Substitutions in a minibinder against a MurR/RpiR family regulator

The target is a MurR/RpiR family transcriptional regulator from Azospirillum, or possibly one domain of it.

Target sequence: MRNNLSAESVDRAADLLAGARRIEFYGSGNSGTVAQDIQRRFFRLGIPTVAYSDAHVYFVSALSLAPGDAVVAVSSSGGTRDMLEAVQNALSSGAAVVAITRSGSPLAQLATVSLLADVAEDFDIHSPMTSRISHLVLGDILSIAVALRKGDALRERLERHKQALSRHPREQ

Starting binder: MSDDDDDFSDRFGGETRRIFRILINAAHKFAFKKLIDKDDLDGALEWLKERNPGIDPKEYREVVIEIMKLTKLL

Co-folded model of the target and the binder:
Amino acid sequence: MRNNLSAESVDRAADLLAGARRIEFYGSGNSGTVAQDIQRRFFRLGIPTVAYSDAHVYFVSALSLAPGDAVVAVSSSGGTRDMLEAVQNALSSGAAVVAITRSGSPLAQLATVSLLADVAEDFDIHSPMTSRISHLVLGDILSIAVALRKGDALRERLERHKQALSRHPREQ
Amino acid sequence: MSDDDDDFSDRFGGETRRIFRILINAAHKFAFKKLIDKDDLDGALEWLKERNPGIDPKEYREVVIEIMKLTKLL
Repeated sequence: MRNNLSAESVDRAADLLAGARRIEFYGSGNSGTVAQDIQRRFFRLGIPTVAYSDAHVYFVSALSLAPGDAVVAVSSSGGTRDMLEAVQNALSSGAAVVAITRSGSPLAQLATVSLLADVAEDFDIHSPMTSRISHLVLGDILSIAVALRKGDALRERLERHKQALSRHPREQ
Repeated sequence: MSDDDDDFSDRFGGETRRIFRILINAAHKFAFKKLIDKDDLDGALEWLKERNPGIDPKEYREVVIEIMKLTKLL
């Protein structure tokens, strides 16, 4: 029952992100670090991506979005004014918004699709670190879900990238 | 959604989408993620079988294999 609802949200979020022209990842503080980590997983999927951790920057960036763009908004509380305003700007610009946040929060209610990080029983440790780990796991799941939608063409390209890097290891 | 319901549904059908949702739900469990990361296909299939006894493992085997491949690439 409850797991089916969570999987449906990831499924819908992956549809929106796989079809996006450009994905911007927003988050501040600890959520900013998470947003950057998730963006790094996405940049290899063939979609233009960027992560912004400065609220003034992502507030302004959201105003320049257009239909077909997407935002992934990461916020542990889901109630910060800066994030809600940026998401409002993104939605008004015609972008879709996927939120990674707390259930019942203003952000969860505002976003196009919400991924509720407090659903997983395996993350029963109550701390800011637990919240960050939960959001990173959702990011991994999202990137795989998007990659599956991109199909064999993407997988073959990723295999070529890995092969090229192993032949020219500049720095690891 | 789109006017075609869902592009993912068109590519994989409704039953495959149900399988995909089961795998998404499993993927955020640390125990299942560890089996995927270790490339333990038999373990992952058994883990899923125990939690989804009404579904033939053949229905999700190929998707699990693809997830294992993508996990190593991403």

All structures and binding effects described here come from computation, not measurement.

Variant 1. With proline in place of Ala26 and phenylalanine in place of Leu70 in the binder, predicted binding comes out far stronger than for the starting design, which has no reliable docking position. Pro26, at the start of helix 2, rests against target Ile133 and Val137. Phe70, in helix 4, lies among target Ala147, Leu148, Leu154, Arg155 and Leu158. Both rings suit these largely nonpolar surfaces, though their contributions cannot be separated. This variant becomes the reference, the design on which further substitutions are made and judged.

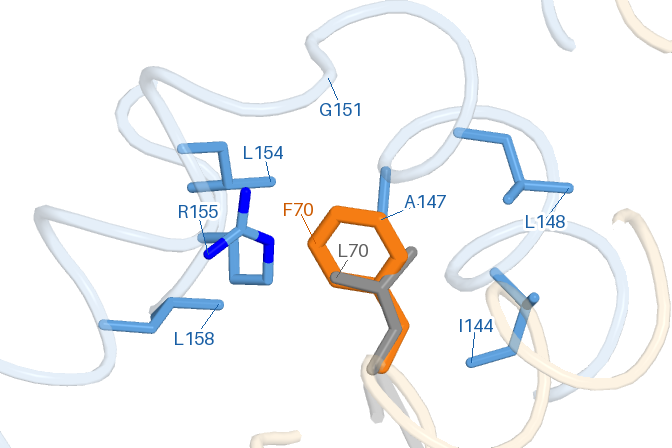
Phenylalanine in place of Leu70 near target Leu148, Leu154 and Leu158, with the old side chain gray, the new one orange and the target blue. In every panel, a dashed line is a polar contact in that particular model; the text counts only contacts that most of the models share.

Variant 2. The binder bearing isoleucine in place of Phe20, tyrosine in place of Pro26 and glutamate in place of Leu73 is predicted to engage the target far less tightly than the reference. It has no dependable placement. In the reference, Phe20 of helix 1 covers target Val10, Ile141 and Ala145, while Leu73 of helix 4 meets target Arg155, Leu158 and Glu159. Isoleucine may cover too little, tyrosine may crowd the proline site, and glutamate may be repelled by target Glu159. The reference stands.

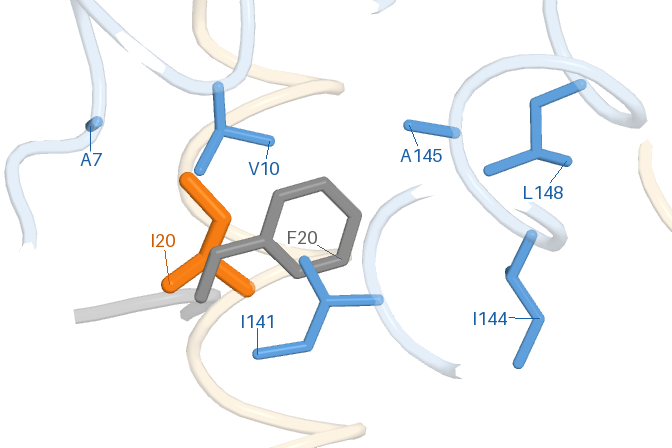
Isoleucine in place of Phe20, with target Val10, Ile141 and Ala145.

Variant 3. Per the model, alanine in place of Ser9, leucine in place of Ile24 and valine in place of Leu74 together impair recognition severely. No reliable complex emerges. Binder Ser9 only grazes the target, so suspicion falls on the other two. Ile24, at the end of helix 1, contacts target Leu138 and Ile141, and the terminal Leu74 contacts target Arg44, Leu45, Ile144 and Leu158. Altered branching at 24 or shorter reach at 74 could spoil the fit. None is kept.

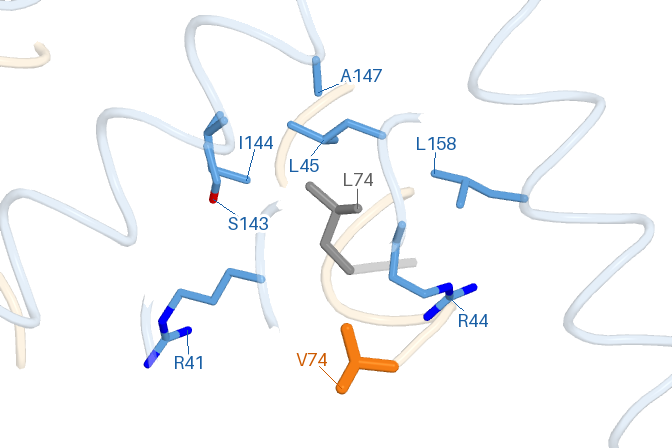
Valine in place of Leu74, laid onto the reference pose near target Arg44, Leu45 and Ile144.

Variant 4. Glutamine in place of Phe8 and isoleucine in place of Thr16 leave computed binding essentially as it is. Both original helix 1 residues merely brush target Leu148. Gln8 makes no lasting contact, Ile16 settles against that leucine, and binder Leu73 loses its contact with target Arg155. These positions appear peripheral, although small effects could be cancelling. The reference is unchanged.

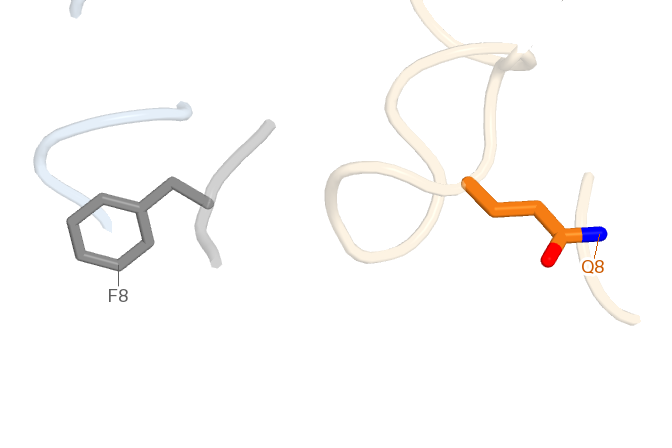
Glutamine in place of Phe8, with the earlier binder laid onto the new pose and no target residue near enough to draw.

Variant 5. Asparagine in place of Arg21 and tryptophan in place of Ile24 signal a possible large loss of affinity in the prediction. The binder no longer docks convincingly. Its Arg21, in helix 1, only skims target Ala7 and Glu8, so the likelier cause is the bulky indole, which may not fit where isoleucine meets target Leu138 and Ile141. Both substitutions are dropped.

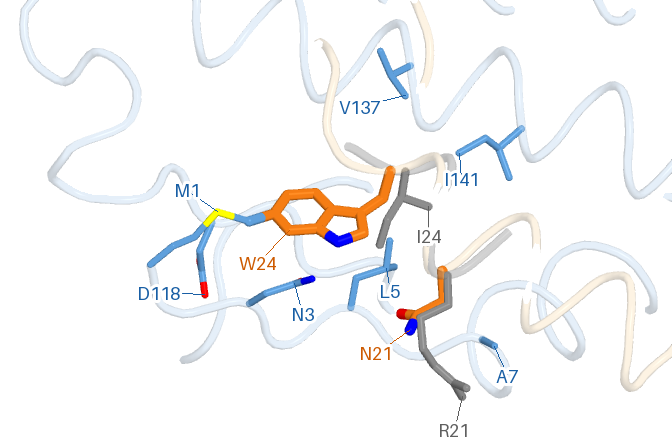
Tryptophan in place of Ile24 and asparagine in place of Arg21, with target Asn3, Ala7, Val137 and Ile141.

Variant 6. With histidine in place of Phe8, methionine in place of Ile24 and tyrosine in place of Lys29, modelled binding comes out far stronger than for the reference. Met24 retains target Leu138 and trades Ile141 for Ser6 and Val10, a reach that suits a flexible, unbranched chain. In helix 2, Tyr29 keeps the lysine's contacts with target Val137 and Ile141 and replaces its salt bridge to Asp140 with a hydrogen bond. An aromatic ring with a polar tip seems well matched to that mixed surface. His8 touches the target only lightly. No single substitution can be credited, and all three enter the new reference.

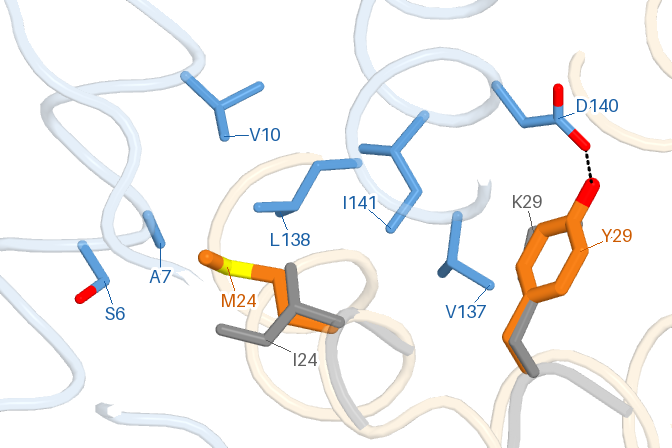
Methionine in place of Ile24 and tyrosine in place of Lys29, with target Val10, Val137, Leu138 and Asp140.

Variant 7. The binder bearing aspartate in place of Ile67, glutamine in place of Phe70 and tryptophan in place of Leu73 is expected to hold the target far less tightly than the reference. Its placement becomes uncertain. In the reference, these helix 4 residues cover target Ile144, Leu148, Leu154 and Leu158. Polar groups at 67 and 70 would pay for shedding water with little in return, and tryptophan may be too large at 73. The reference is retained.

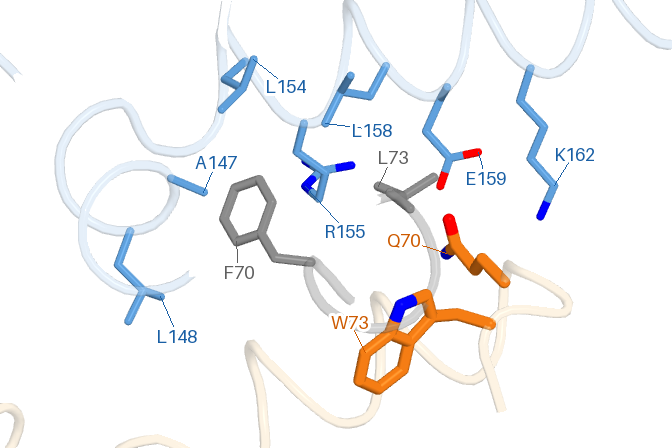
Glutamine in place of Phe70 and tryptophan in place of Leu73, laid onto the reference pose near target Leu148, Leu154 and Leu158.

Variant 8. According to the model, tyrosine in place of Gly13, valine in place of Arg17 and glutamine in place of Asn25 probably impair recognition. In helix 1, Tyr13 gains contact with target Arg149, and Val17 still lies against target Ala7, Glu8 and Asp11. Valine, however, cannot form the arginine's salt bridge to Asp11, which plausibly explains the decline. Gln25, in the loop, gives up only a faint touch on target Ala120 and Glu121. The variant is set aside.

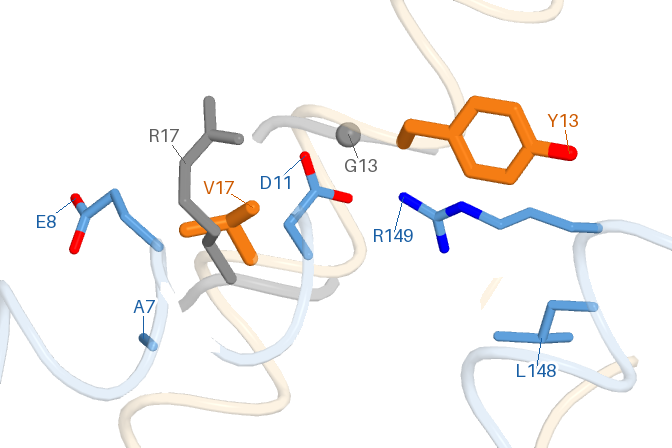
Valine in place of Arg17 and tyrosine in place of Gly13, with target Glu8, Asp11 and Arg149.

Variant 9. Lysine in place of Arg21, aspartate in place of Glu66 and leucine in place of Phe70 weaken predicted binding. Lys21 shifts from target Ala7 to Asn3, and Asp66 in helix 4 escapes the glutamate's closeness to the like-charged target Asp152. Leu70 keeps target Ala147 and Leu148 but no longer reaches Leu154, Arg155 or Leu158. This suggests, in line with variant 1, that the site rewards size as well as hydrophobicity. The reference stays.

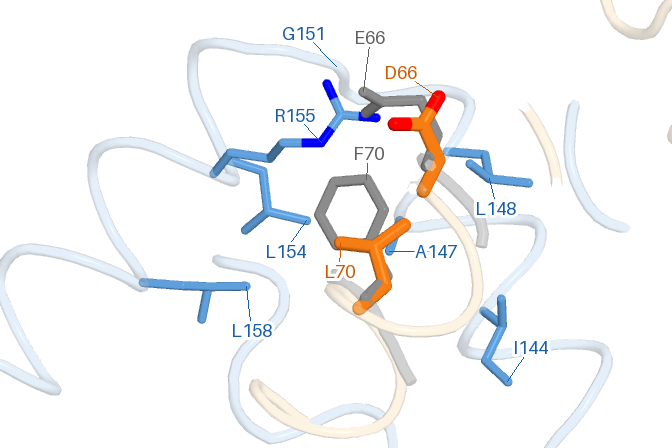
Leucine in place of Phe70 and aspartate in place of Glu66, with target Ala147, Leu148, Leu154 and Arg155.

Variant 10. For glutamine in place of Asp10 and glutamine in place of Arg21, the prediction points to little or no change in affinity. In helix 1, Gln10 exchanges a salt bridge with target Arg149 for a hydrogen bond and removes a like-charge approach to target Asp11, perhaps an even trade. Gln21 hydrogen-bonds to the target backbone at Leu5 and Ala7, where arginine simply leans on Ala7. New hydrogen bonds need not bring a net gain, since they replace bonds to water. Neither substitution is adopted.

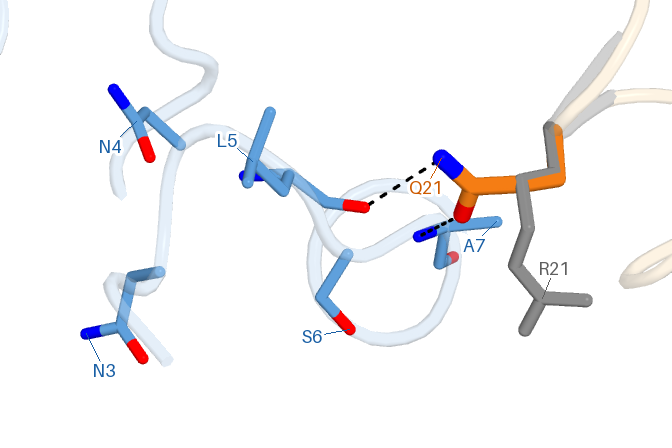
Glutamine in place of Arg21, beside target Asn3, Leu5 and Ala7.

Variant 11. With arginine in place of Gly13, aspartate in place of Asn52 and methionine in place of Thr71, computed binding comes out stronger than for the reference. Where glycine hardly meets the target, Arg13 forms a salt bridge with target Asp15, though it also approaches the positive Arg149. Met71, in helix 4, turns a glancing contact with target Ile144 into close nonpolar packing. Binder position 52, in a loop, makes no persistent contact before or after. Either the bridge or the packing could account for the gain, and this variant becomes the reference.

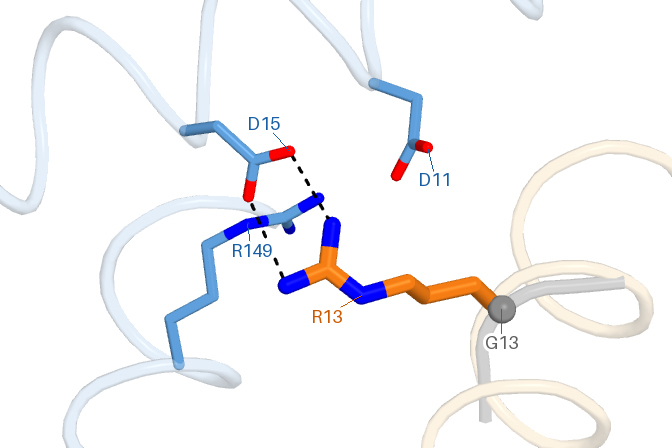
Arginine in place of Gly13, with target Asp11, Asp15 and Arg149.

Variant 12. The binder bearing alanine in place of Thr16, glutamate in place of Pro57 and lysine in place of Glu59 is modelled to engage the target about as tightly as the reference. Ala16 brushes target Leu148 just as threonine does, and positions 57 and 59 of helix 4 remain out of steady contact. A salt bridge appears between binder Glu66 and target Arg155 without evident benefit. The reference is kept.

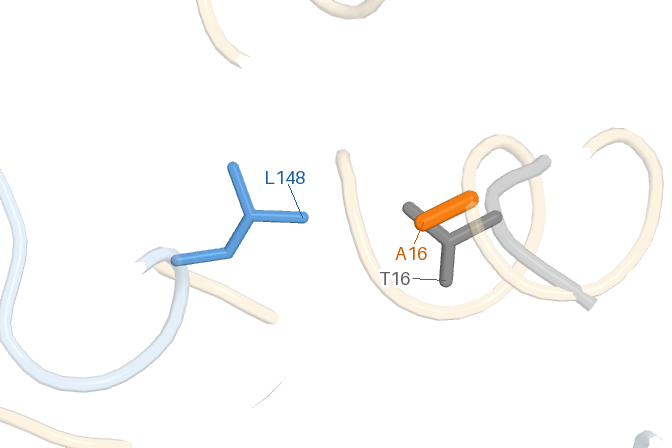
Alanine in place of Thr16, next to target Leu148.

Variant 13. Per the model, tyrosine in place of Arg17, lysine in place of Phe20 and tryptophan in place of Met24 greatly impair recognition. Tyr17 loses the salt bridge to target Asp11. Lys20 takes it over, but gives up target Ala145 and brings a charge beside the nonpolar Val10 and Ile141. Trp24 reaches target Leu115 and Ala120 while losing Ala7 and Ile141. Any of these may contribute, and both variants with tryptophan at 24 fare badly. All three are discarded.

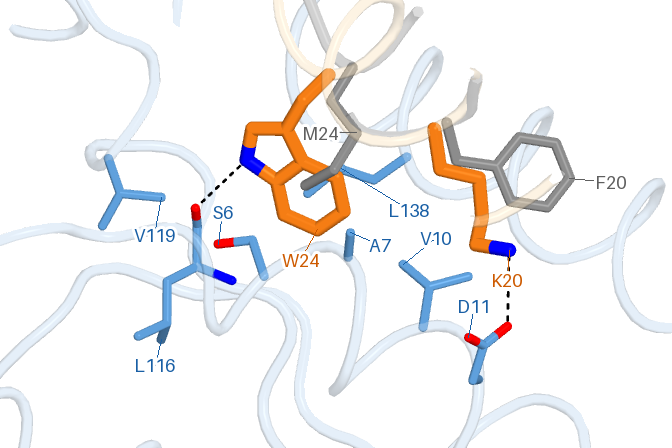
Tryptophan in place of Met24 and lysine in place of Phe20, with target Val10, Asp11 and Leu138.

Variant 14. Leucine in place of Arg13 and tyrosine in place of Leu74 sharply weaken predicted binding. Leu13 forfeits the bridge to target Asp15 and only grazes Arg149. Leu74 sits firmly against target Leu45 and Ser143, whereas Tyr74 touches these and their neighbours loosely. Together with the valine of variant 3, this hints that the terminal site is selective for leucine's shape, though neither change is tested alone. The reference remains.

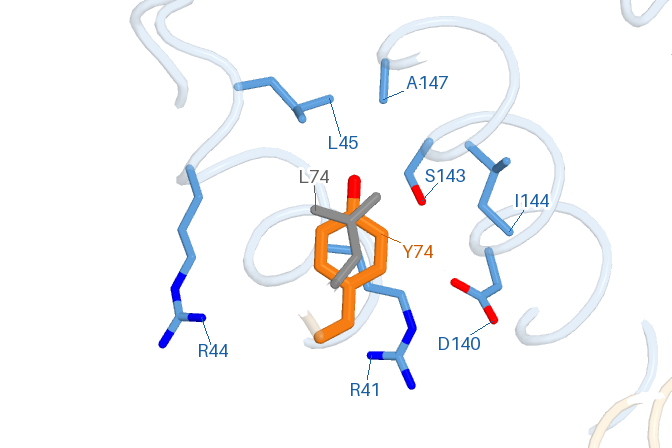
Tyrosine in place of Leu74, with target Arg41, Leu45, Ser143 and Ile144.

Variant 15. Aspartate in place of Arg13, arginine in place of Tyr29 and leucine in place of Phe30 point to a large predicted drop in affinity. Asp13 pairs with target Arg149 but loses Asp15 and approaches the like-charged Asp11. Arg29 forms a salt bridge with target Asp140 yet loses Ile141, and Leu30 in helix 2 lacks the phenylalanine's contact with target Val137. The new ion pairs apparently cannot compensate for what is lost. The variant is not carried forward.

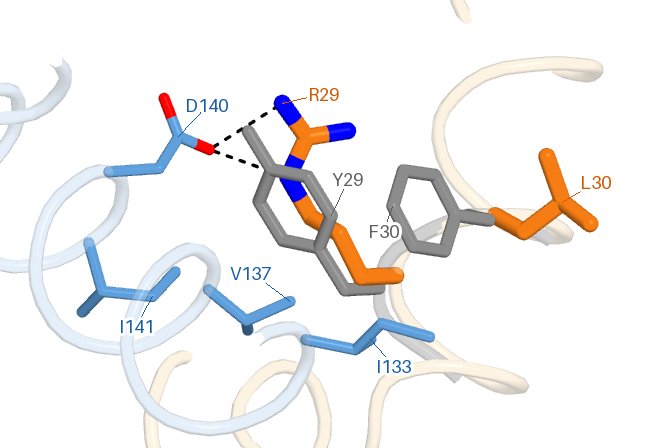
Arginine in place of Tyr29 and leucine in place of Phe30, with target Val137, Asp140 and Ile141.

The best design overall is variant 11, which also carries the substitutions of variants 1 and 6. It has a confidently modelled interface and is predicted to bind far better than the starting design.

Final binder: MSDDDDDHSDRFRGETRRIFRILMNPAHYFAFKKLIDKDDLDGALEWLKERDPGIDPKEYREVVIEIMKFMKLL

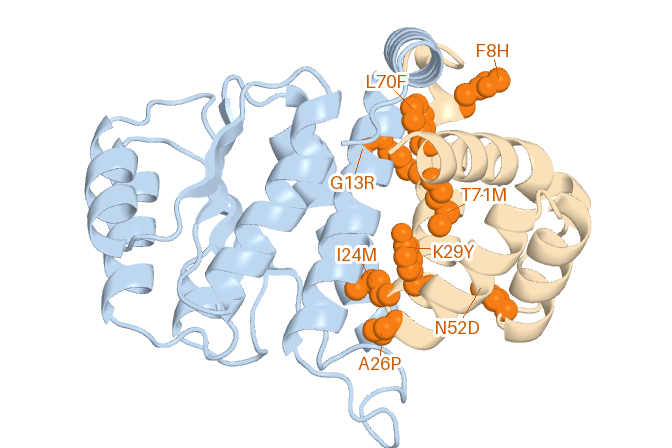
The final complex, with the target pale blue, the binder pale orange and side chains that differ from the start as orange spheres.

The predictions favor a binder that covers the target's nonpolar helical surface from Ile133 to Leu158 with well-fitted side chains, although every preference is inferred from grouped substitutions. In helix 1, they favor phenylalanine at 20 against target Ile141 and Ala145, and flexible methionine at 24 against target Val10 and Leu138. In helix 2, they favor proline at 26 and aromatic rings at 29 and 30 over target Val137, with Tyr29 hydrogen-bonding to target Asp140. Toward the C-terminus, they favor isoleucine at 67 and methionine at 71 on target Ile144, phenylalanine at 70 among target Leu148, Leu154 and Leu158, and leucines at 73 and 74. Arginines at 13 and 17 complement target Asp15 and Asp11.

Binder positions 8, 10, 16, 21, 57 and 59 appear more tolerant. The predictions argue against polar or charged groups at the nonpolar anchors, tryptophan at 24, smaller side chains at 20, 30 or 70, resizing either terminal leucine, and giving up aromatic packing for a salt bridge.